Mutations in an antibody Fv against a Schumannella stress-response A/B barrel protein

The target is a stress-response A/B barrel domain-containing protein from Schumannella, or possibly one domain of it, with the sequence: MLRHVLIFTLKSDDPTEKAHQVAEIRAKLVGLMDVIPEIKRMDVPADSTGIPRNGDFAIDSDFDDAAGLQAYIDHPAHVEVAKFIGTLVASRAAIDFTL

The site is a helical surface spanning target H20 to V35, together with target A77, E80 and V81. It mixes small and nonpolar residues, including A27, V30, G31, M33 and V35, with charged ones such as K28 and D34.

The binder is an antibody Fv, numbered sequentially along each chain, and starts as: VH: EVQLLESGGGLVQPGGSLRLSCAASGFDFDEYPMNWVRQAPGKGLEWVSSIDQNGGDTYYADSVKGRFTISRDNSKNTLYLQMNSLRAEDTAVYYCAGGRQLGMLRVWGQGTTVTVSS VL: DIQMTQSPSSLSASVGDRVTITCRSSQRLILGVNWYQQKPGKAPKLLIFVTNTLASGVPSRFRGSGSETDFTLTISGLQPEDSATYYCQQFDGFPFTFGGGTKVEIK

Modelled complex:
Amino acid sequence: MLRHVLIFTLKSDDPTEKAHQVAEIRAKLVGLMDVIPEIKRMDVPADSTGIPRNGDFAIDSDFDDAAGLQAYIDHPAHVEVAKFIGTLVASRAAIDFTL
Amino acid sequence: EVQLLESGGGLVQPGGSLRLSCAASGFDFDEYPMNWVRQAPGKGLEWVSSIDQNGGDTYYADSVKGRFTISRDNSKNTLYLQMNSLRAEDTAVYYCAGGRQLGMLRVWGQGTTVTVSS
Amino acid sequence: DIQMTQSPSSLSASVGDRVTITCRSSQRLILGVNWYQQKPGKAPKLLIFVTNTLASGVPSRFRGSGSETDFTLTISGLQPEDSATYYCQQFDGFPFTFGGGTKVEIK
């Protein structure tokens, strides 16, 4: 099992707009589980604390292996969702690790 | 393969009752919120009811509140709709449908027909 | 309740045409819209979710767009098998509501 974790900061500084953007992003990403069978788990938590150094939301996901992760990354549906997310985010960081 | 199969439809008089069942297979049913959606003859789609994955939260259209009860038995991979006090306007094809999010209707059954007529 | 208004109610077009169906909500939507295709005597089929993401197995000639209250489904290069009724749907809140449908017919 390979865990794929990303942390994002949104461009917006309005808390209401950020909450709406995260809700839409979550709906899109969770929806990909019905399109991309390689996704074994997809969670999209928002930051609960508001600590200024924290990101705004995360992708917390599982795949069987690196080939499954690569199939997800290259999938046309993911490419479109990633493009949408890219229009909204100021920064991202990622870590992939085995369980 | 992913499949939803409705049953229990039929002809019933106004004021009568029916219980619809929806048998699920090919996926982890207990991870899916489920819905009933109906379609009157020649008409569009109308959401009827939803239930979360565990059966803890249920939701109803105003037109059926107090008359219809949605439930599920995850040990049998089955969704139910108990319909009481049926009216002519309840005549429709009833679909069960679901996805990993409430209101996301990726998987649909083929429907079961309910006719309410004297 | 959030009302969804589709336009047109029906249309007739030739194979190869570009077809555009519009869907307007009575309120700003946070989650966008889903689009469904229904052929006569069949259950609906999810085409597009959350405005513009194609469901599994849906051809790339289908495209969704829009934001807030105004959404569109576009079919570029209409095919005979695209003859169906199309519904938009909001799932921001209960009751989940559908548009009235758009029947697409091939000339």
């Amino acid at each position: 099992m390979l865990r794929h974790v990303l942390i994002f900061t949104l461009k917006s500084d309005d808390p209401t707009e950020k909450a709406h953007q995260v809700a839409e992003i979550r709906a899109k990403l969770v929806g990909l589980m019905d399109v991309i069978p390689e996704i074994k788990r997809m969670d999209v938590p928002a930051d609960s604390t508001g600590i200024p150094r924290n990101g705004d939301f995360a992708i917390d996901s599982d795949f069987d292996d690196a080939a499954g992760l690569q199939a997800y990354i290259d999938h046309p549906a993911h490419v479109e969702v990633a493009k949408f997310i890219g229009t909204l985010v100021a920064s991202r960081a990622a870590i992939d690790f085995t369980l | 393969e992913v499949q939803l199969l409705e049953s229990g439809g039929g002809l019933v008089q106004p004021g009568g009752s029916l219980r619809l069942s929806c048998a699920a297979s090919g996926f982890d049913f207990d991870e899916y919120p489920m819905n009933w959606v109906r379609q009157a003859p020649g008409k569009g789609l109308e959401w009827v009811s939803s239930i979360d994955q565990n059966g803890g939260d249920t939701y109803y259209a105003d037109s059926v509140k107090g008359r219809f009860t949605i439930s599920r038995d995850n040990s049998k991979n089955t969704l139910y709709l108990q319909m009481n006090s049926l009216r002519a306007e309840d005549t429709a094809v009833y679909y069960c449908a679901g996805g990993r999010q409430l209101g996301m209707l990726r998987v649909w059954g083929q429907g079961t027909t309910v006719t309410v007529s004297s | 309740d959030i009302q969804m208004t589709q336009s047109p109610s029906s249309l007739s077009a030739s194979v190869g045409d570009r077809v555009t169906i519009t869907c307007r909500s009575s309120q700003r939507l946070i989650l966008g819209v889903n689009w469904y295709q229904q052929k006569p005597g069949k259950a609906p089929k999810l085409l597009i979710f959350v405005t513009n993401t194609l469901a599994s197995g849906v051809p790339s000639r289908f495209r969704g767009s829009g934001s807030e209250t105004d959404f569109t489904l576009t079919i570029s290069g209409l095919q005979p098998e695209d003859s169906a009724t199309y519904y938009c749907q909001q799932f921001d809140g209960f009751p989940f509501t559908f548009g009235g449908g758009t029947k697409v017919e091939i000339k």

Each round mutates the incumbent, the best design so far. All structures and outcomes are computed predictions, and none has been checked by experiment.

Round 1 makes heavy-chain mutant R100E, and predicted binding is greatly diminished. The arginine, in CDR-H3, rests against target M33, whereas the mutant has no reliable placement on the target. Glutamate may be too short to keep that contact and may be repelled by neighboring target D34.

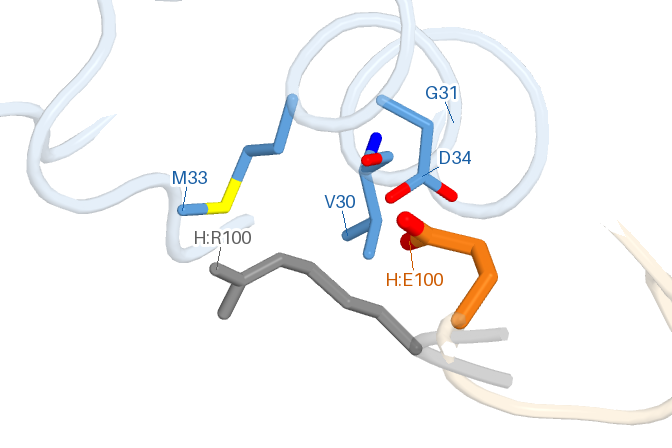
Heavy-chain R100E is overlaid on the earlier pose, with the old side chain gray, the new one orange, and target V30, G31, M33 and D34 blue. Each close-up shows one of several predicted models, with close polar atoms joined by dashes; the text counts only contacts that most of the models share.

With heavy-chain G99E in round 2, modelled binding deteriorates sharply versus the incumbent. The glycine only grazes target D34, and the mutant settles into no clear binding mode. Added bulk and negative charge beside an aspartate are plausible causes.

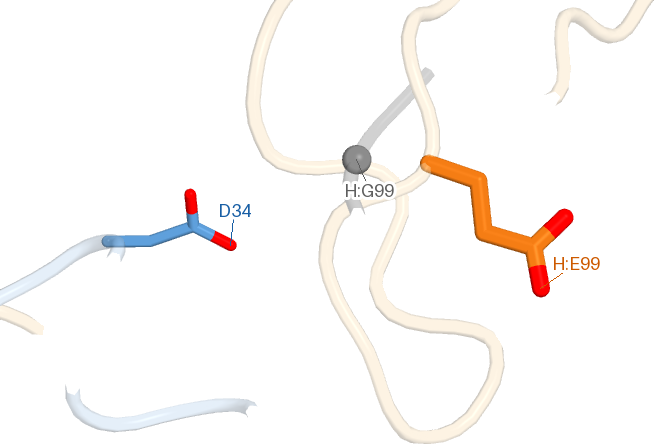
Heavy-chain G99E is overlaid on the earlier pose beside target D34.

The prediction for heavy-chain R100L in round 3 is a large setback. The arginine's contact with target M33 again gives way to an uncertain placement. Leucine is uncharged, so repulsion cannot explain both losses at this position; arginine's reach or positive charge probably matters.

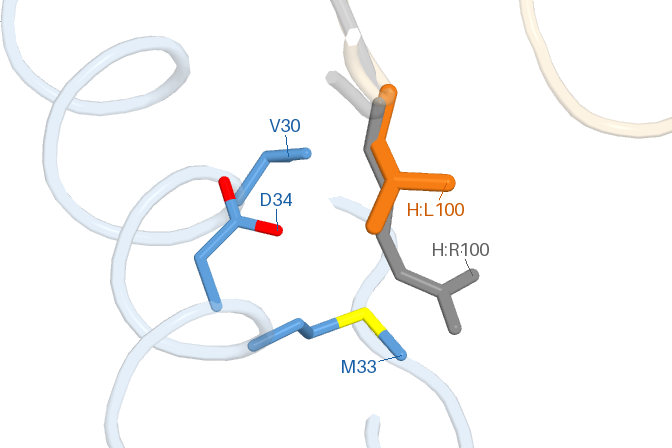
Heavy-chain R100L is shown with target V30, M33 and D34.

The light-chain F94V variant of round 4 is predicted to be a stronger binder than the incumbent. Neither side chain at this CDR-L3 position touches the target consistently, so direct contacts do not explain the gain. F94V is carried forward.

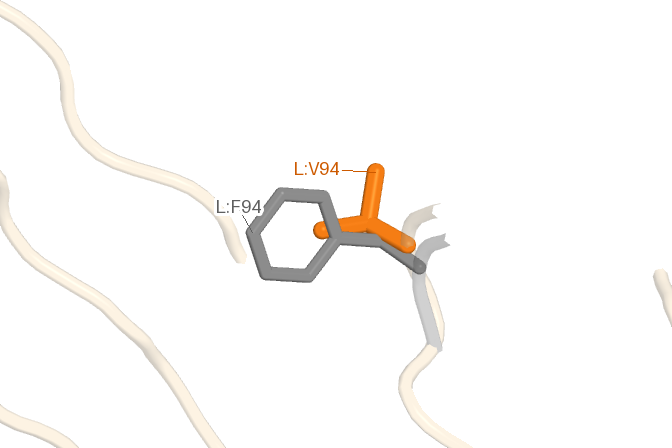
Light-chain F94V is shown with no target residue near enough to draw.

In round 5, the variant carrying light-chain I30F and V50I loses predicted strength against the incumbent. Position 30 still lies against target H20, while position 50 keeps its packing with target A27 and K28 and its backbone hydrogen bond to K28. Light-chain L31 even gains contact with target E24. These contacts do not account for the loss, and neither mutation can be singled out. Both are dropped.

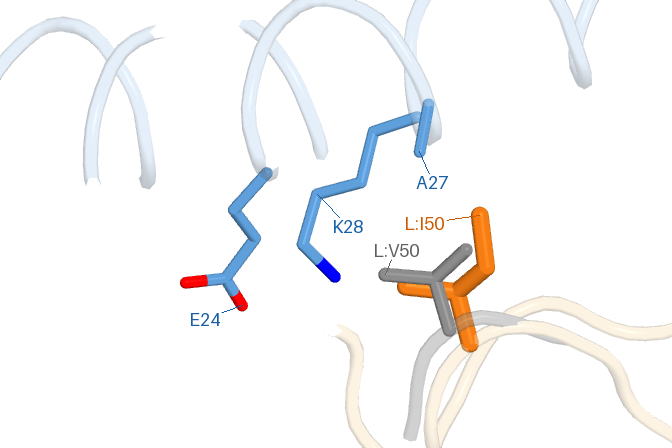
Light-chain V50I is shown with target E24, A27 and K28.

Round 6 makes light-chain mutant F49Y, and computed binding is much diminished. The framework phenylalanine covers target G31 and V35, but tyrosine retains only G31. Light-chain S56 picks up target V35, while a salt bridge that heavy-chain R100 makes with target D34 in the incumbent disappears. The added hydroxyl seems poorly accommodated on this nonpolar patch, and F49 stays.

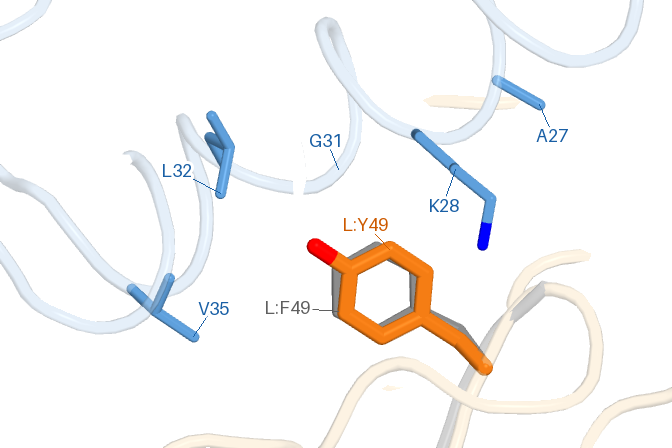
Light-chain F49Y is shown with target A27, K28, G31, L32 and V35.

With light-chain S56P in round 7, predicted binding deteriorates. The incumbent's serine only brushes target D34 and V35, whereas proline sits against V35. That closer contact may be outweighed by the restriction proline places on the CDR-L2 backbone, or by loss of the hydroxyl. The serine is kept.

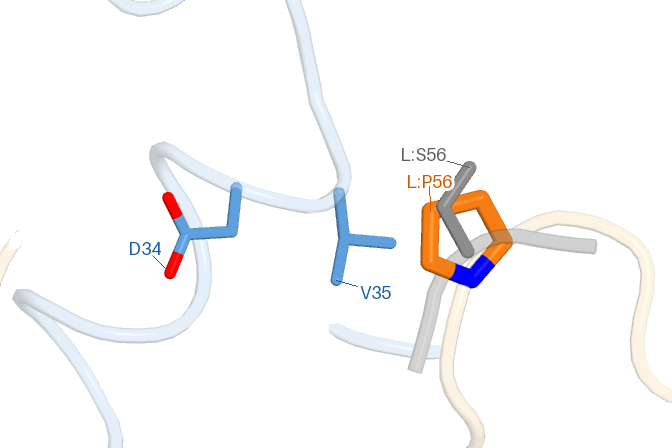
Light-chain S56P is shown with target D34 and V35.

The prediction for heavy-chain Q101F with light-chain F49S in round 8 is a major setback. In the incumbent, Q101 hydrogen-bonds to the backbone of target A27 and lies against A27 and V30, while F49 covers target G31 and V35. The double mutant cannot be placed with confidence and is discarded. Phenylalanine cannot make glutamine's side-chain hydrogen bond, and serine offers little nonpolar surface, so either change could be responsible.

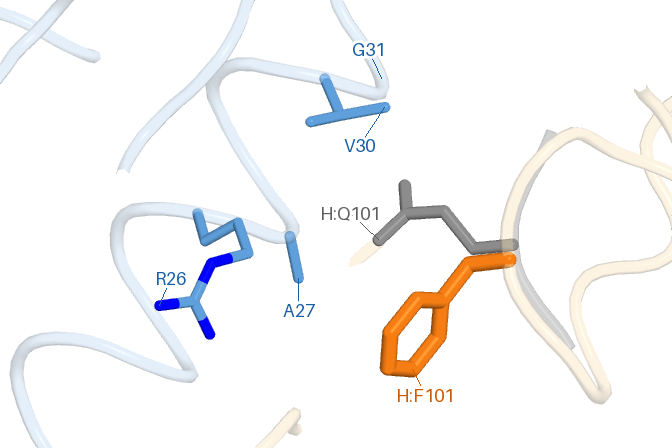
Heavy-chain Q101F is overlaid on the earlier pose with target R26, A27, V30 and G31.

The round 9 variant, light-chain F49H with A55F, is modelled as a far weaker binder than the incumbent. Beforehand, F49 contacts target G31 and V35, and A55 scarcely reaches V35; afterward, no dependable arrangement emerges. Histidine may be too polar, or the new phenylalanine too bulky. Tyrosine, serine and histidine at position 49 all accompany large losses, which suggests a need for a nonpolar ring, although only tyrosine is tested alone.

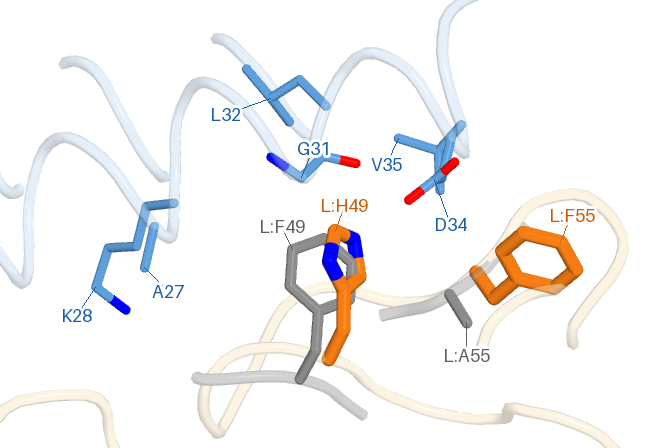
Light-chain F49H and A55F are shown with target A27, K28, G31, L32, D34 and V35.

In round 10, the variant carrying light-chain L31F and V50G loses much of the incumbent's predicted strength. L31 originally touches target A23, and V50 fits against target A27 and K28, but the mutant's position on the target is unresolved. Glycine removes the valine's packing surface and may loosen the backbone that bonds to target K28, while phenylalanine may crowd target A23. These effects cannot be separated, and the F94V design remains the incumbent.

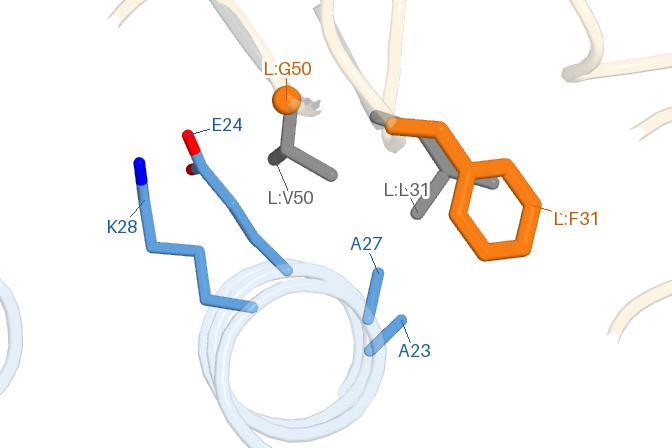
Light-chain L31F and V50G are overlaid on the earlier pose with target A23, E24, A27 and K28.

Round 11 makes heavy-chain mutant R106F, and predicted binding is enhanced. The incumbent's arginine leans only on target D34, whereas phenylalanine spreads across target G31, D34 and V35. Glycine leaves the helix surface exposed, which probably suits a flat ring that can also reach the nearby valine.

The contacts around target D34 also rearrange. Heavy-chain R100 trades its salt bridge for packing and a backbone hydrogen bond with that residue, and heavy-chain Y32 adds a hydrogen bond to it. R106F joins F94V in the incumbent.

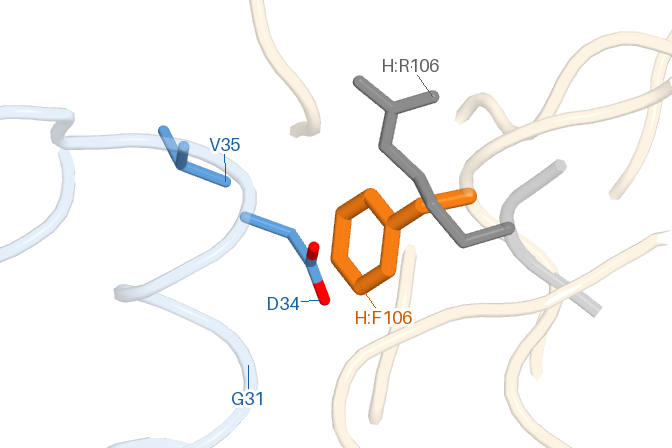
Heavy-chain R106F is shown with target G31, D34 and V35.

With light-chain I30V in round 12, computed binding holds about steady. Both residues touch target H20, so isoleucine's extra carbon appears to add little at this end of the site. The incumbent keeps I30.

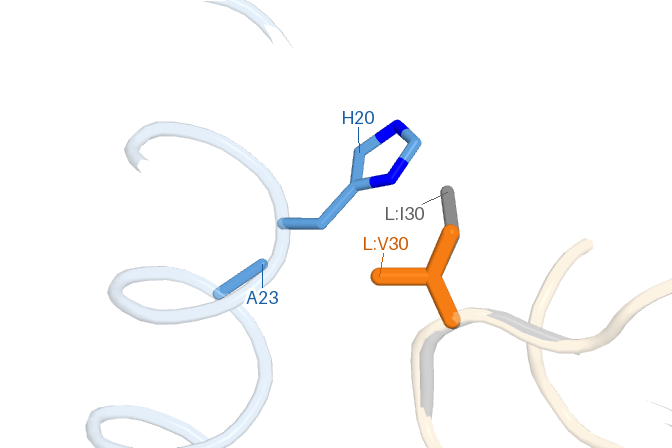
Light-chain I30V is shown with target H20 and A23.

The prediction for light-chain L54R in round 13 is a roughly neutral change. A marginal contact with target V35 is exchanged for a marginal one with target A77. Such limited involvement may explain why a charge is tolerated here. The mutation is not retained.

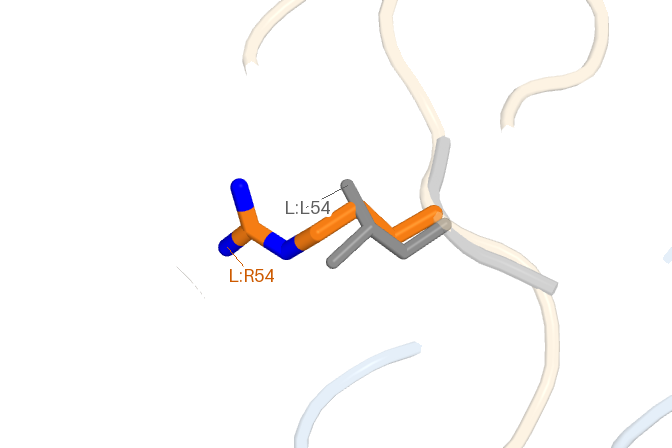
Light-chain L54R is shown with no target residue near enough to draw.

The round 14 variant, heavy-chain R100H with M104T, is expected to be a much weaker binder than the incumbent. R100 by now lies against target M33 and D34 and forms a backbone hydrogen bond with D34, while M104 only skims target A27 and G31. The mutant finds no well-defined position and is set aside. Loss of the arginine would fit rounds 1 and 3 as a cause, but M104T may also disturb CDR-H3.

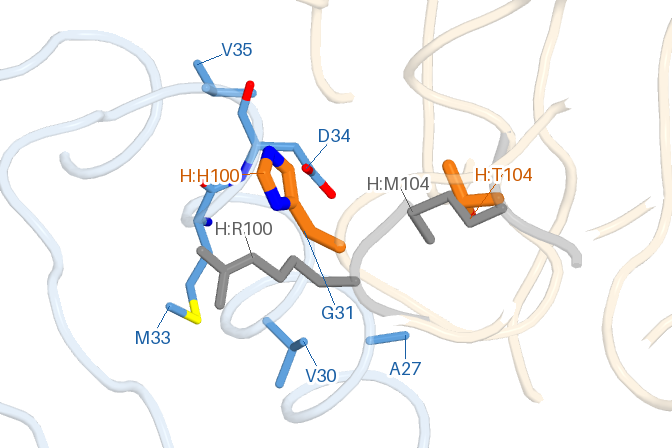
Heavy-chain R100H and M104T are overlaid on the earlier pose with target A27, V30, G31, M33, D34 and V35.

In round 15, the variant carrying light-chain N52S and T53V gains predicted strength over the incumbent. Both original residues hydrogen-bond to target K28. Serine preserves its bond, while valine instead nestles against target K28, A77 and V81. Replacing threonine's hydroxyl with a methyl plausibly suits these nonpolar residues and the lysine's hydrocarbon stem, although neither mutation is tested alone. Both are carried forward.

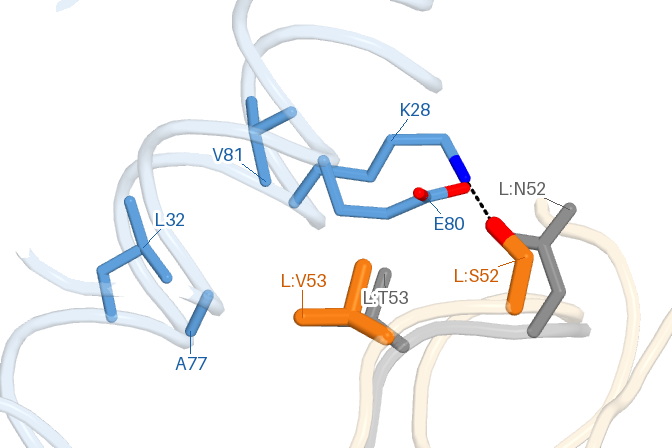
Light-chain N52S and T53V are shown with target K28, L32, A77, E80 and V81.

The best design overall combines heavy-chain R106F with light-chain N52S, T53V and F94V. It is predicted to bind far better than the starting design, and its interface is modelled with confidence. Its sequence is: VH: EVQLLESGGGLVQPGGSLRLSCAASGFDFDEYPMNWVRQAPGKGLEWVSSIDQNGGDTYYADSVKGRFTISRDNSKNTLYLQMNSLRAEDTAVYYCAGGRQLGMLFVWGQGTTVTVSS VL: DIQMTQSPSSLSASVGDRVTITCRSSQRLILGVNWYQQKPGKAPKLLIFVTSVLASGVPSRFRGSGSETDFTLTISGLQPEDSATYYCQQFDGVPFTFGGGTKVEIK

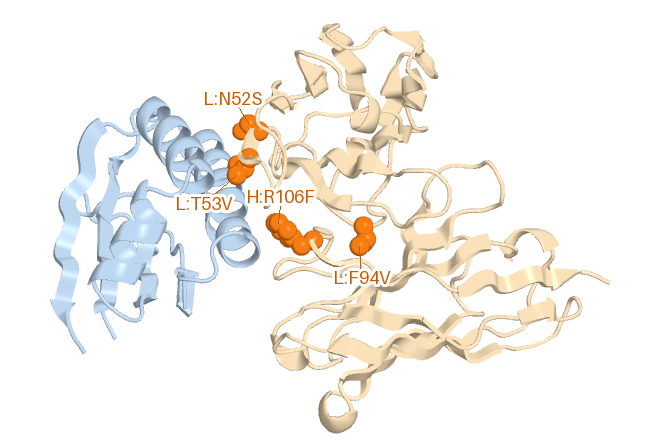
The final complex is shown with the target pale blue, the binder pale orange and the side chains that differ from the start as orange spheres.

The predictions favor a binder that covers this target's nonpolar surface while keeping hydrogen bonds to its charged residues. Phenylalanines at heavy-chain 106 and light-chain 49 cover target G31 and V35. Heavy-chain R100 spans target M33 and D34, supported by a hydrogen bond from heavy-chain Y32, and heavy-chain Q101 bonds to the backbone of target A27. Around target K28, the favored light-chain residues are compact: V50 for packing, S52 for a hydrogen bond, and V53 to reach target A77 and V81. Light-chain S56 bonds to the backbone of target V35 in the final design, and valine is preferred to phenylalanine at light-chain 94 without any steady contact.

The predictions disfavor replacing heavy-chain R100, putting glutamate beside target D34, adding polarity at light-chain 49, introducing proline at light-chain 56, and enlarging light-chain 30 and 50 together. An added contact alone does not ensure better predicted binding.